Tuning a helical minibinder against a flavodoxin-like protein

The target was a flavodoxin-like domain-containing protein from Companilactobacillus. The sequence used, which may be one domain of the full protein, was: MKTMILYYSWSGTTAQAANLMQKVTDGDLVELKVANGTFSDNINETSDLAKKQRELDDLPTLMNKIPDLKGYDLILIGGPVWSGLVSTPVRSLLEQISEFKGTVIPFYTSVGSDQNYEDDFKKFGGKLKIEKGLRMTSYSSEKEEASKLKNWFNSYKE

The starting design was a helical minibinder of 90 residues: DEMELHKIFLKIMKLLHKNGLKEFVEMFEKTKSDDEFIKVLFKAKEKAKKNLKENPDDEDIKEIIFAIGEILEAIAMGEVKDPFKLKEMA

This is the structural model for those sequences.
Amino acid sequence: MKTMILYYSWSGTTAQAANLMQKVTDGDLVELKVANGTFSDNINETSDLAKKQRELDDLPTLMNKIPDLKGYDLILIGGPVWSGLVSTPVRSLLEQISEFKGTVIPFYTSVGSDQNYEDDFKKFGGKLKIEKGLRMTSYSSEKEEASKLKNWFNSYKE
Amino acid sequence: DEMELHKIFLKIMKLLHKNGLKEFVEMFEKTKSDDEFIKVLFKAKEKAKKNLKENPDDEDIKEIIFAIGEILEAIAMGEVKDPFKLKEMA
């Protein structure tokens, strides 16, 4: 099963989750980049910027070219949960890959209040074939998290 | 959700103490405002990242970085009304 991992990370937490996912799946790993200054270094301004982007449908531009997805069976799309919803850079990605025909599975880093994430992801995923996502947390050690992911990935391939 | 973030913060404090980073435990205890609390979160994360470069397989340090990132992300998204209060919700 040829797997692509696409992710956005603001704090680095989703990047850690994506690196772990890559170790488990042996997928290709690509970080989504936004222009410097798209989100403020001032932590209080980041929420306001993200809210305006959502409300105005003025999503951030991804700076890196999305790889050719032809030949991939599975795309794993990672991002942080922002206000219970999909992060704005991940929404930008979903708009760019609308023609992908394989399976898409979201993974997301959250500490709670994420019950709407997968529905929001499907909303912006449009006609993508989106299956049940993975909520990833750091309450347990990285070794324990890796074991859970291995079990999931093995059962998924069945 | 602030209770889950408090539990995450207590885990960070325990790991900082265990891994020779108790200076940050003391700094957190001395904070008197949200701004001070947030600054210590960033400082602890940066020190942990430096330590990770020296020992890339350190599971405890990876967990510290991950957990601080989760708290910072929640604060950035306005999901925590009084970040300073996370240390004292027990």

The site on the target consisted largely of loops, rich in serine and threonine and dotted with larger nonpolar side chains. It included the stretch from W10 to T13, the loops around W82 and V111, and the run from M136 to S141, with helices contributing Q16, I43, T46, S47 and E142. The binder laid its fourth helix across this surface, with further contacts from its first and third.

All structures and binding outcomes described here were predicted by computer, and none was measured in an experiment. Each round applied one or more mutations to the baseline, meaning the best design up to that point.

Round 1 combined E4K in the binder's first helix, F42V in the third and A76Q in the fourth, and it ranked far worse than the starting design. A76 had nestled against target W10, I43 and T46, whereas E4 only grazed the target and F42 had no consistent contact. The variant could not be placed with confidence. Glutamine may have been too long or too polar for the alanine's spot, though either of the other mutations could have contributed.

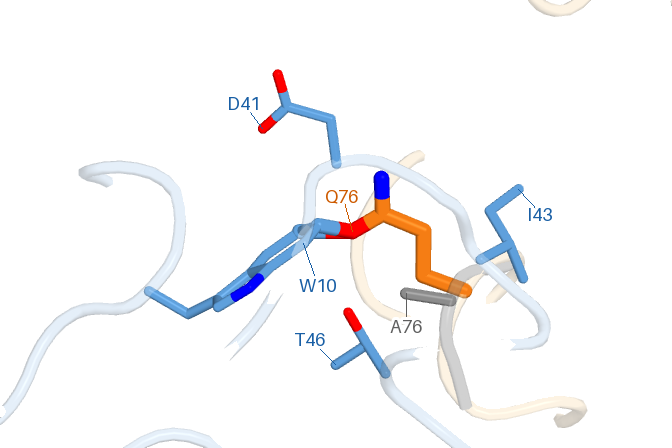
A76Q beside target W10, D41, I43 and T46, with the old side chain in gray, the new one in orange and target residues in blue. The close-ups each come from a single predicted structure, whose polar contacts are dashed; the text follows the consensus of the predictions, so the two can differ.

In round 2, E73F in the fourth helix reduced predicted binding. The glutamate had rested against target W10 and P80 while hydrogen bonding to S11 and W82. With phenylalanine there, no reliable binding position emerged. An aromatic ring might look at home between tryptophans, but it cannot replace a carboxylate as a hydrogen bond acceptor, which probably mattered more.

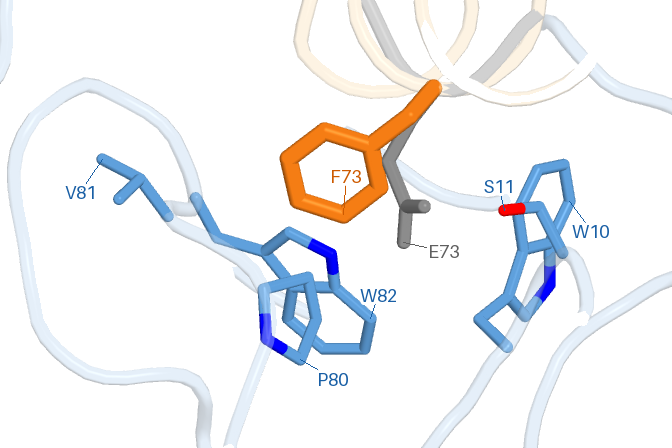
E73F, overlaid on the earlier design, with target W10, S11, P80, V81 and W82.

Round 3 tried G69P, one turn earlier on the same helix, and the result was a large predicted loss. G69 had lightly brushed target S11 and T13, and the proline variant's placement was uncertain. Proline adds bulk and lacks the backbone NH that a helix uses for hydrogen bonding, so it may have crowded the target, bent the helix, or both.

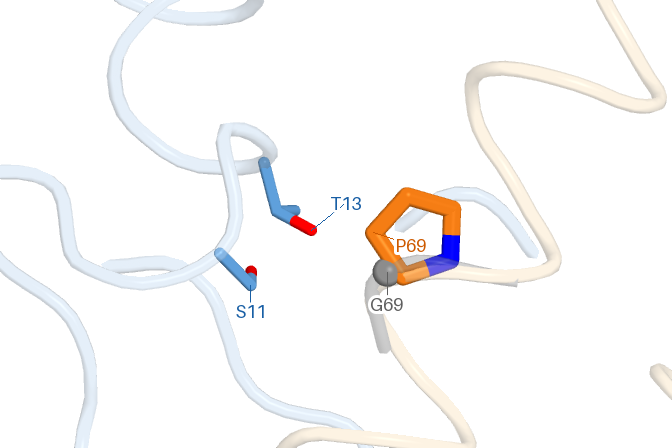
G69P next to target S11 and T13.

Round 4 paired K45N in the third helix with E70L in the fourth, and predicted binding improved. N45 kept the lysine's hydrogen bond to the backbone of target S11. Where E70 had leaned only on target V111, L70 also touched T13 and S110 and made a backbone hydrogen bond to T13. Leucine plausibly suited the methyl groups of valine and threonine better than a charged side chain did. Elsewhere, binder F42 met target I43 and binder K49 bonded to the backbone of target S11, while the first helix gave up some contacts. This round could not divide the credit, and both mutations entered the baseline.

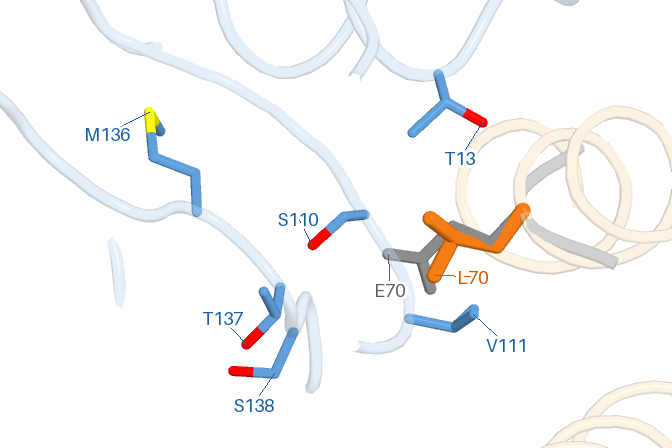
E70L among target T13, S110, V111, M136, T137 and S138.

G69Y, in round 5, was predicted to be severely damaging. In the new baseline, the backbone of G69 hydrogen bonded to target S11, and the tyrosine variant had no dependable fit. Together with the proline result, this suggested that the helix passed too close to the target here to leave room for a sizeable side chain.

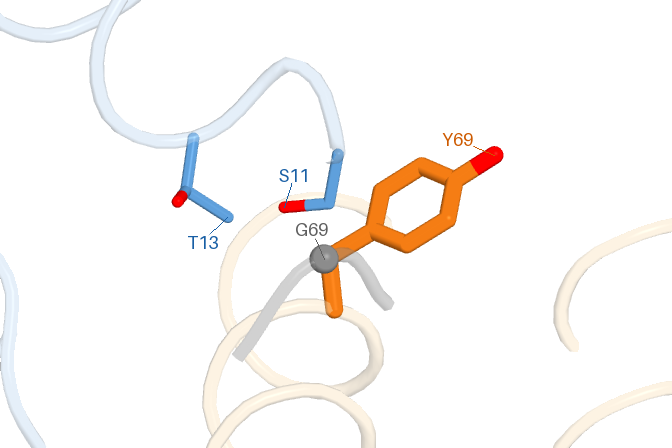
G69Y next to target S11 and T13.

Round 6 brought F42A in the third helix together with K62N and I65H in the fourth, and the design ranked worse. Alanine lost the phenylalanine's contact with target I43. N62 hydrogen bonded to target Q16 but gave up the lysine's salt bridge to target E142 and its contact with Y139. H65 lay against target G12 and Q16, as the isoleucine had. The lost charge pair and nonpolar contact were both plausible causes, but neither was tested alone.

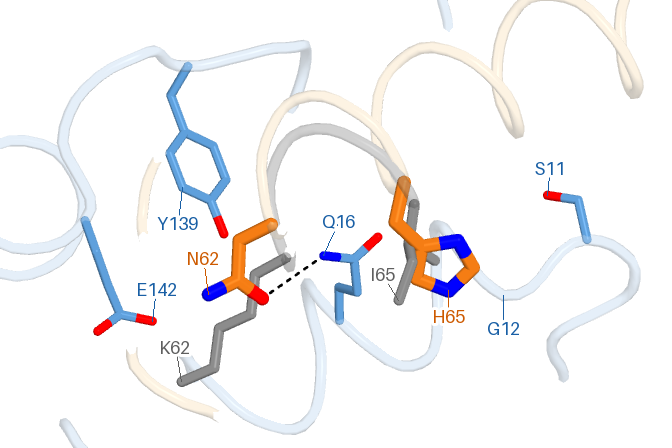
K62N and I65H with target S11, G12, Q16, Y139 and E142.

With F66L in round 7, predicted affinity decreased sharply. From the fourth helix, F66 had reached target T13, Q16, T109, T137, S138 and Y139, bridging several separate segments of the chain. The leucine variant yielded no trustworthy complex. Since leucine is also hydrophobic, this pocket seemed to need the size or flat shape of the ring as well.

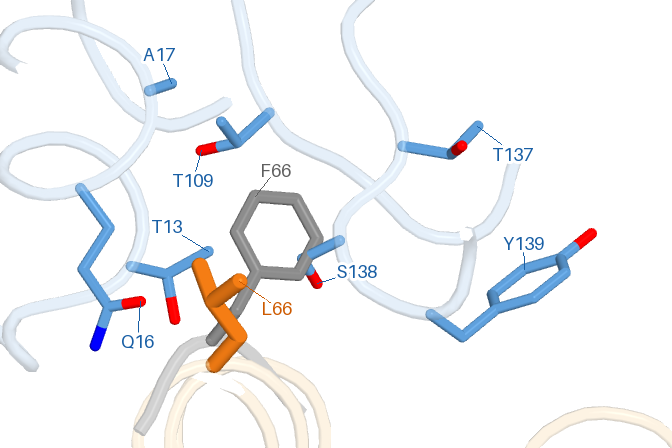
F66L among target T13, Q16, A17, T109, T137, S138 and Y139.

Round 8 made K11Y in the first helix and left predicted binding about unchanged. The lysine had only skimmed target Y139 and S140. Tyrosine settled against Y139, while binder E73 lost its contact with target P80. An added aromatic contact here apparently offered little overall, and the baseline kept K11.

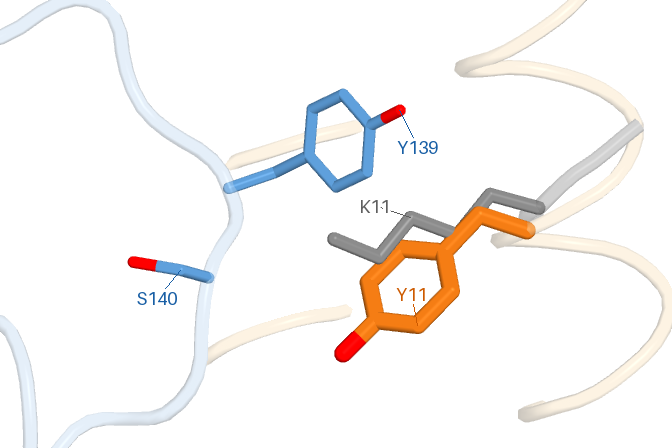
K11Y beside target Y139 and S140.

The mutation in round 9 was E63I, in the fourth helix, and it was predicted to be advantageous. Both side chains lay against target Y139 and S140, so a change of partners did not explain the gain. One reading is that isoleucine made a better neighbor for the tyrosine ring and avoided the cost of partly burying a charge. E63I was carried forward.

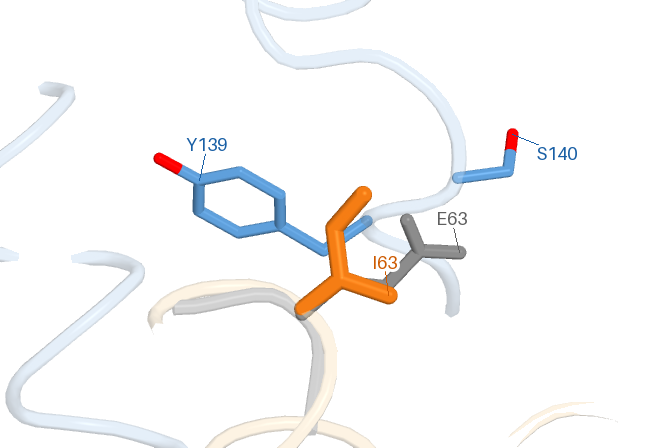
E63I beside target Y139 and S140.

Round 10 restored the original lysine with N45K, at a predicted loss. Either residue could hydrogen bond to the backbone of target S11. With lysine back, however, binder K49 lost its own bond to that backbone and binder I65 lost touch with target G12, although some contacts formed elsewhere. The shorter, neutral asparagine may have let K49 share the loop. This reversal showed that N45 had a predicted benefit of its own, and it stayed.

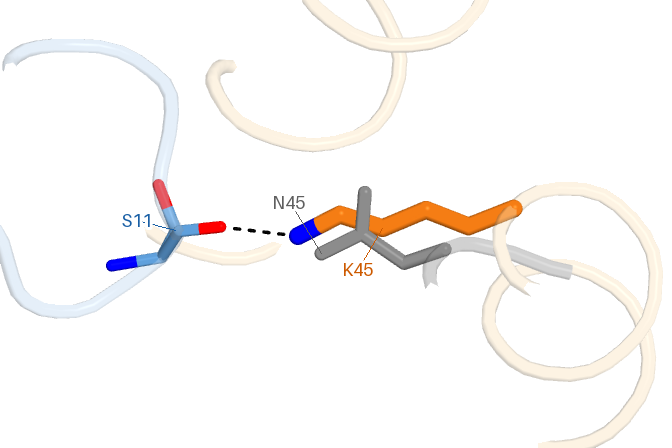
N45K next to target S11.

Round 11 introduced F42L, I65T and E73R, and predicted binding was greatly reduced. F42 had touched target I43, I65 had touched target G12 and Q16, and E73 had hydrogen bonded to target S11 and W82. The binder moved to a different position, where none of the new residues held a lasting contact. Arginine reverses the charge and donates hydrogen bonds where glutamate accepts them, making it a likely, though unproven, cause.

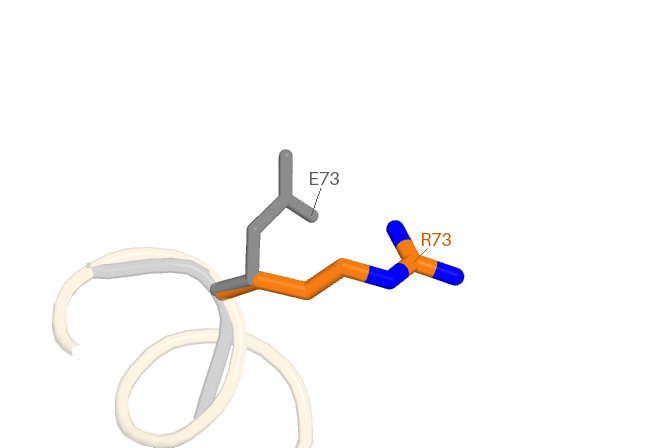
E73R, with the earlier binder superimposed on the variant.

L5A, the first-helix mutation of round 12, ranked far worse than the baseline. L5 had rested on target V111, which alanine no longer reached. Binder L70 also came away from V111, binder N45 lost its bond to target S11, and binder I65 parted from target G12. Contacts gained along the fourth helix did not compensate. The leucine may have both covered the valine and helped set the angle of the whole binder.

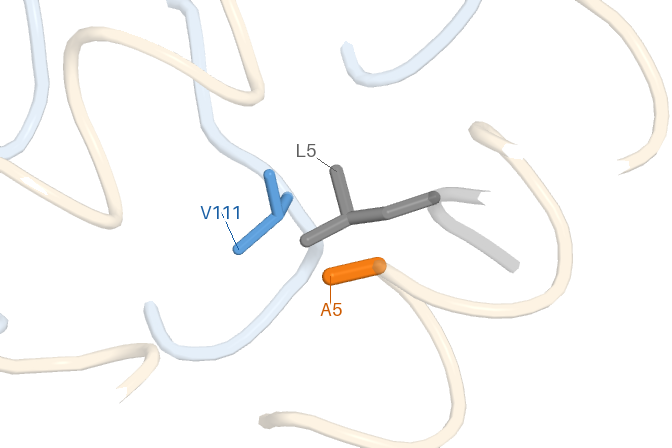
L5A next to target V111.

Round 13 combined D1G at the N terminus, D35E in the third helix and A67D in the fourth, and predicted affinity increased. Positions 1 and 35 had no stable contact with the target before or after. A67 had none either, but D67 formed a hydrogen bond to target S138, whose hydroxyl is a natural partner for a carboxylate. That bond was the most visible explanation, although A67D was never tried alone. All three mutations joined the baseline.

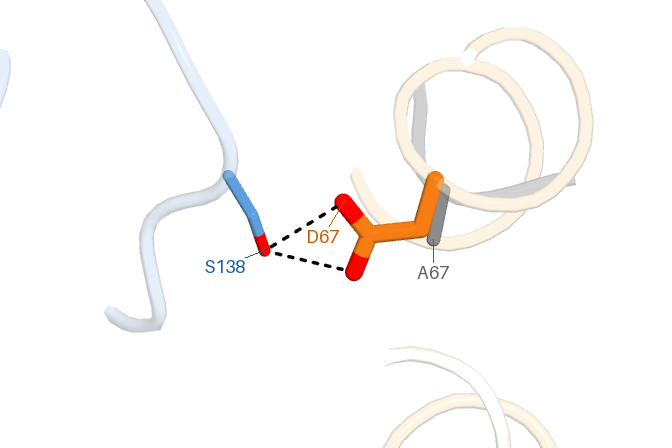
A67D next to target S138.

In round 14, E73Q, A76Y and M77G together produced a large predicted loss. Alongside the hydrogen bonds of E73, the baseline had A76 against target W10 and I43, and M77 against target T46, S47 and W82. The variant docked differently, with all three positions disengaged. Removing a charge, enlarging a small residue and deleting a long side chain could each have unsettled this end of the fourth helix.

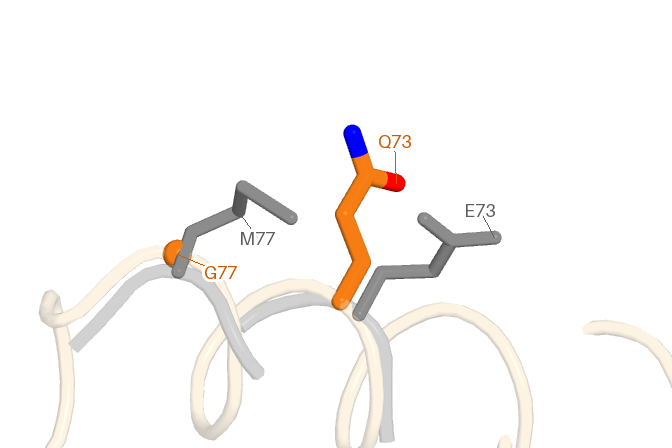
E73Q and M77G, with the earlier binder superimposed on the variant.

Round 15 placed valine at three positions, through I8V, I63V and A76V, and was predicted to be damaging. V8 only grazed target S138, on which I8 had rested, and V63 kept target Y139 but lost S140. V76 added contacts with target T46 and S47, yet its neighbors suffered: I75 left target I43 and M77 left target S47. Valine may have been too short at the first two positions and too bulky at the third, but the effects could not be separated.

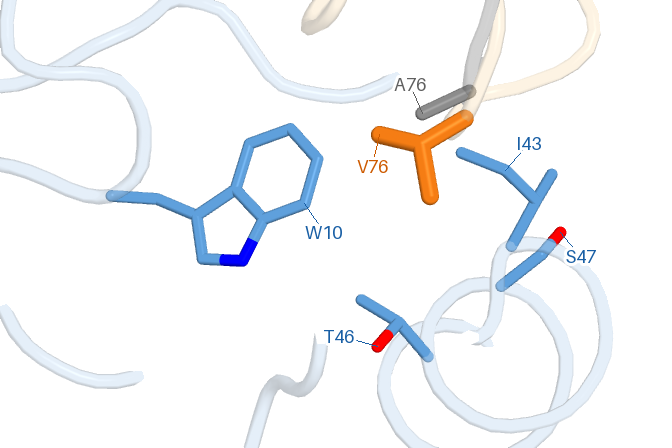
A76V among target W10, I43, T46 and S47.

K62R and I75M, both in the fourth helix, made up round 16 and were predicted to be tolerated, ranking about level with the baseline. Arginine preserved the salt bridge to target E142 and the contact with Q16, and like lysine it sat near the positive charge of target K23. Methionine met target I43 more lightly than isoleucine had. Both swaps broadly conserved the chemistry, which may explain the even result, and neither was adopted.

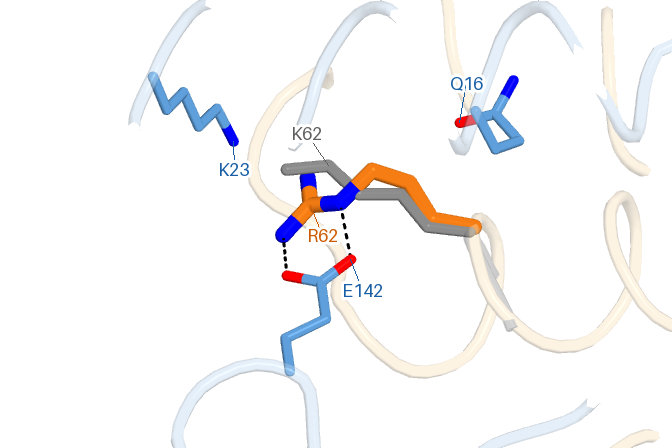
K62R with target Q16, K23 and E142.

Round 17 tested I38V in the third helix with E73Q, and the pair ranked far worse. The binder took up another arrangement, losing both the contact of position 38 with target I43 and the hold of position 73 on target W10, S11, P80 and W82. Glutamine is close to glutamate in shape, but it is neutral and replaces an accepting oxygen with a donating NH2. This pointed to a need for the carboxylate itself, with the caveat that I38V came along too.

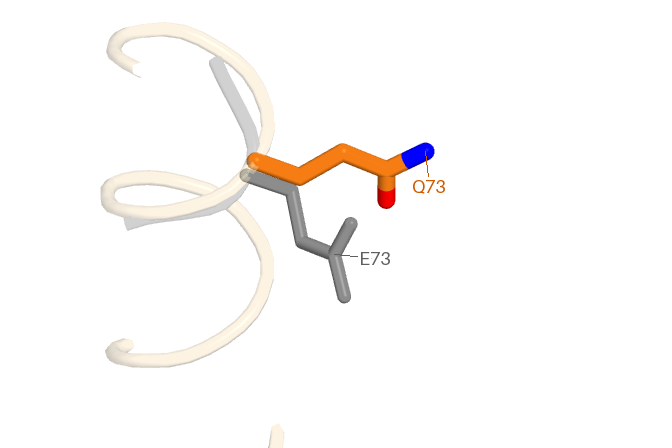
E73Q, with the earlier binder superimposed on the variant.

Round 18 coupled I65S with E73M, and predicted affinity fell steeply. The binder again sat differently, with S65 away from target G12 and Q16 and M73 making none of the glutamate's contacts. Methionine has a similar reach but is a poor hydrogen bond acceptor, which fitted the other results at position 73. The smaller surface of serine may have added to the loss.

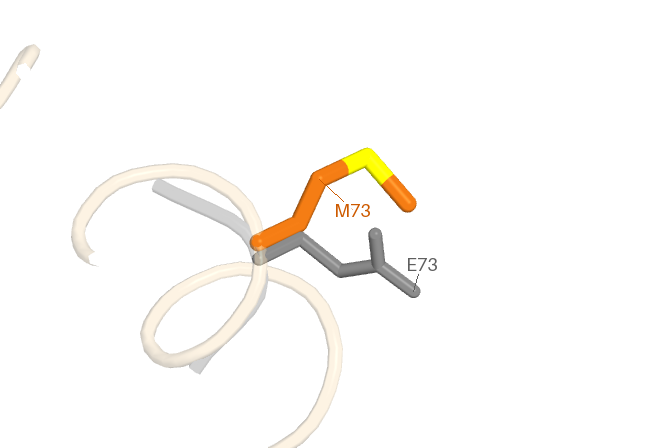
E73M, with the earlier binder superimposed on the variant.

The best design overall was the one from round 13, carrying D1G, D35E, K45N, E63I, A67D and E70L. It ranked far better than the start, and its interface was predicted with confidence. Its sequence was: GEMELHKIFLKIMKLLHKNGLKEFVEMFEKTKSDEEFIKVLFKANEKAKKNLKENPDDEDIKIIIFDIGLILEAIAMGEVKDPFKLKEMA

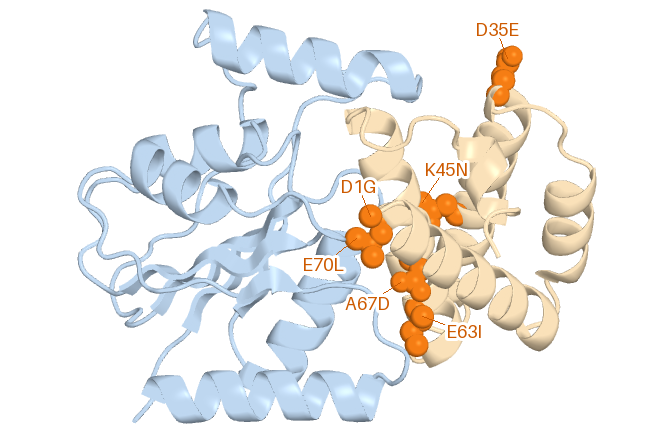
The whole final complex, with the target in pale blue, the binder in pale orange and the side chains that differ from the start as orange spheres.

Against this target, the predictions favored a helix lying close along the loops, anchored by binder positions 66, 69 and 73. They preferred phenylalanine at 66, in the pocket lined by target T13, Q16 and T137 to Y139, and glycine at 69, where the helix passed target S11. At 73 they preferred glutamate, hydrogen bonded to target S11 and W82. Every design that replaced it ranked lower, although only phenylalanine was tried alone.

Around those anchors, the predictions favored leucine at 5 against target V111, isoleucine at 63 against target Y139, and asparagine over lysine at 45. With less certainty, because the evidence came from combined mutations, they also favored leucine at 70, aspartate at 67 facing target S138, a positive residue at 62 facing target E142, isoleucine at 65, and nonpolar side chains around target I43, including a small one at 76. They argued against adding bulk or proline at 69, shrinking L5 or F66, and giving up the carboxylate at 73.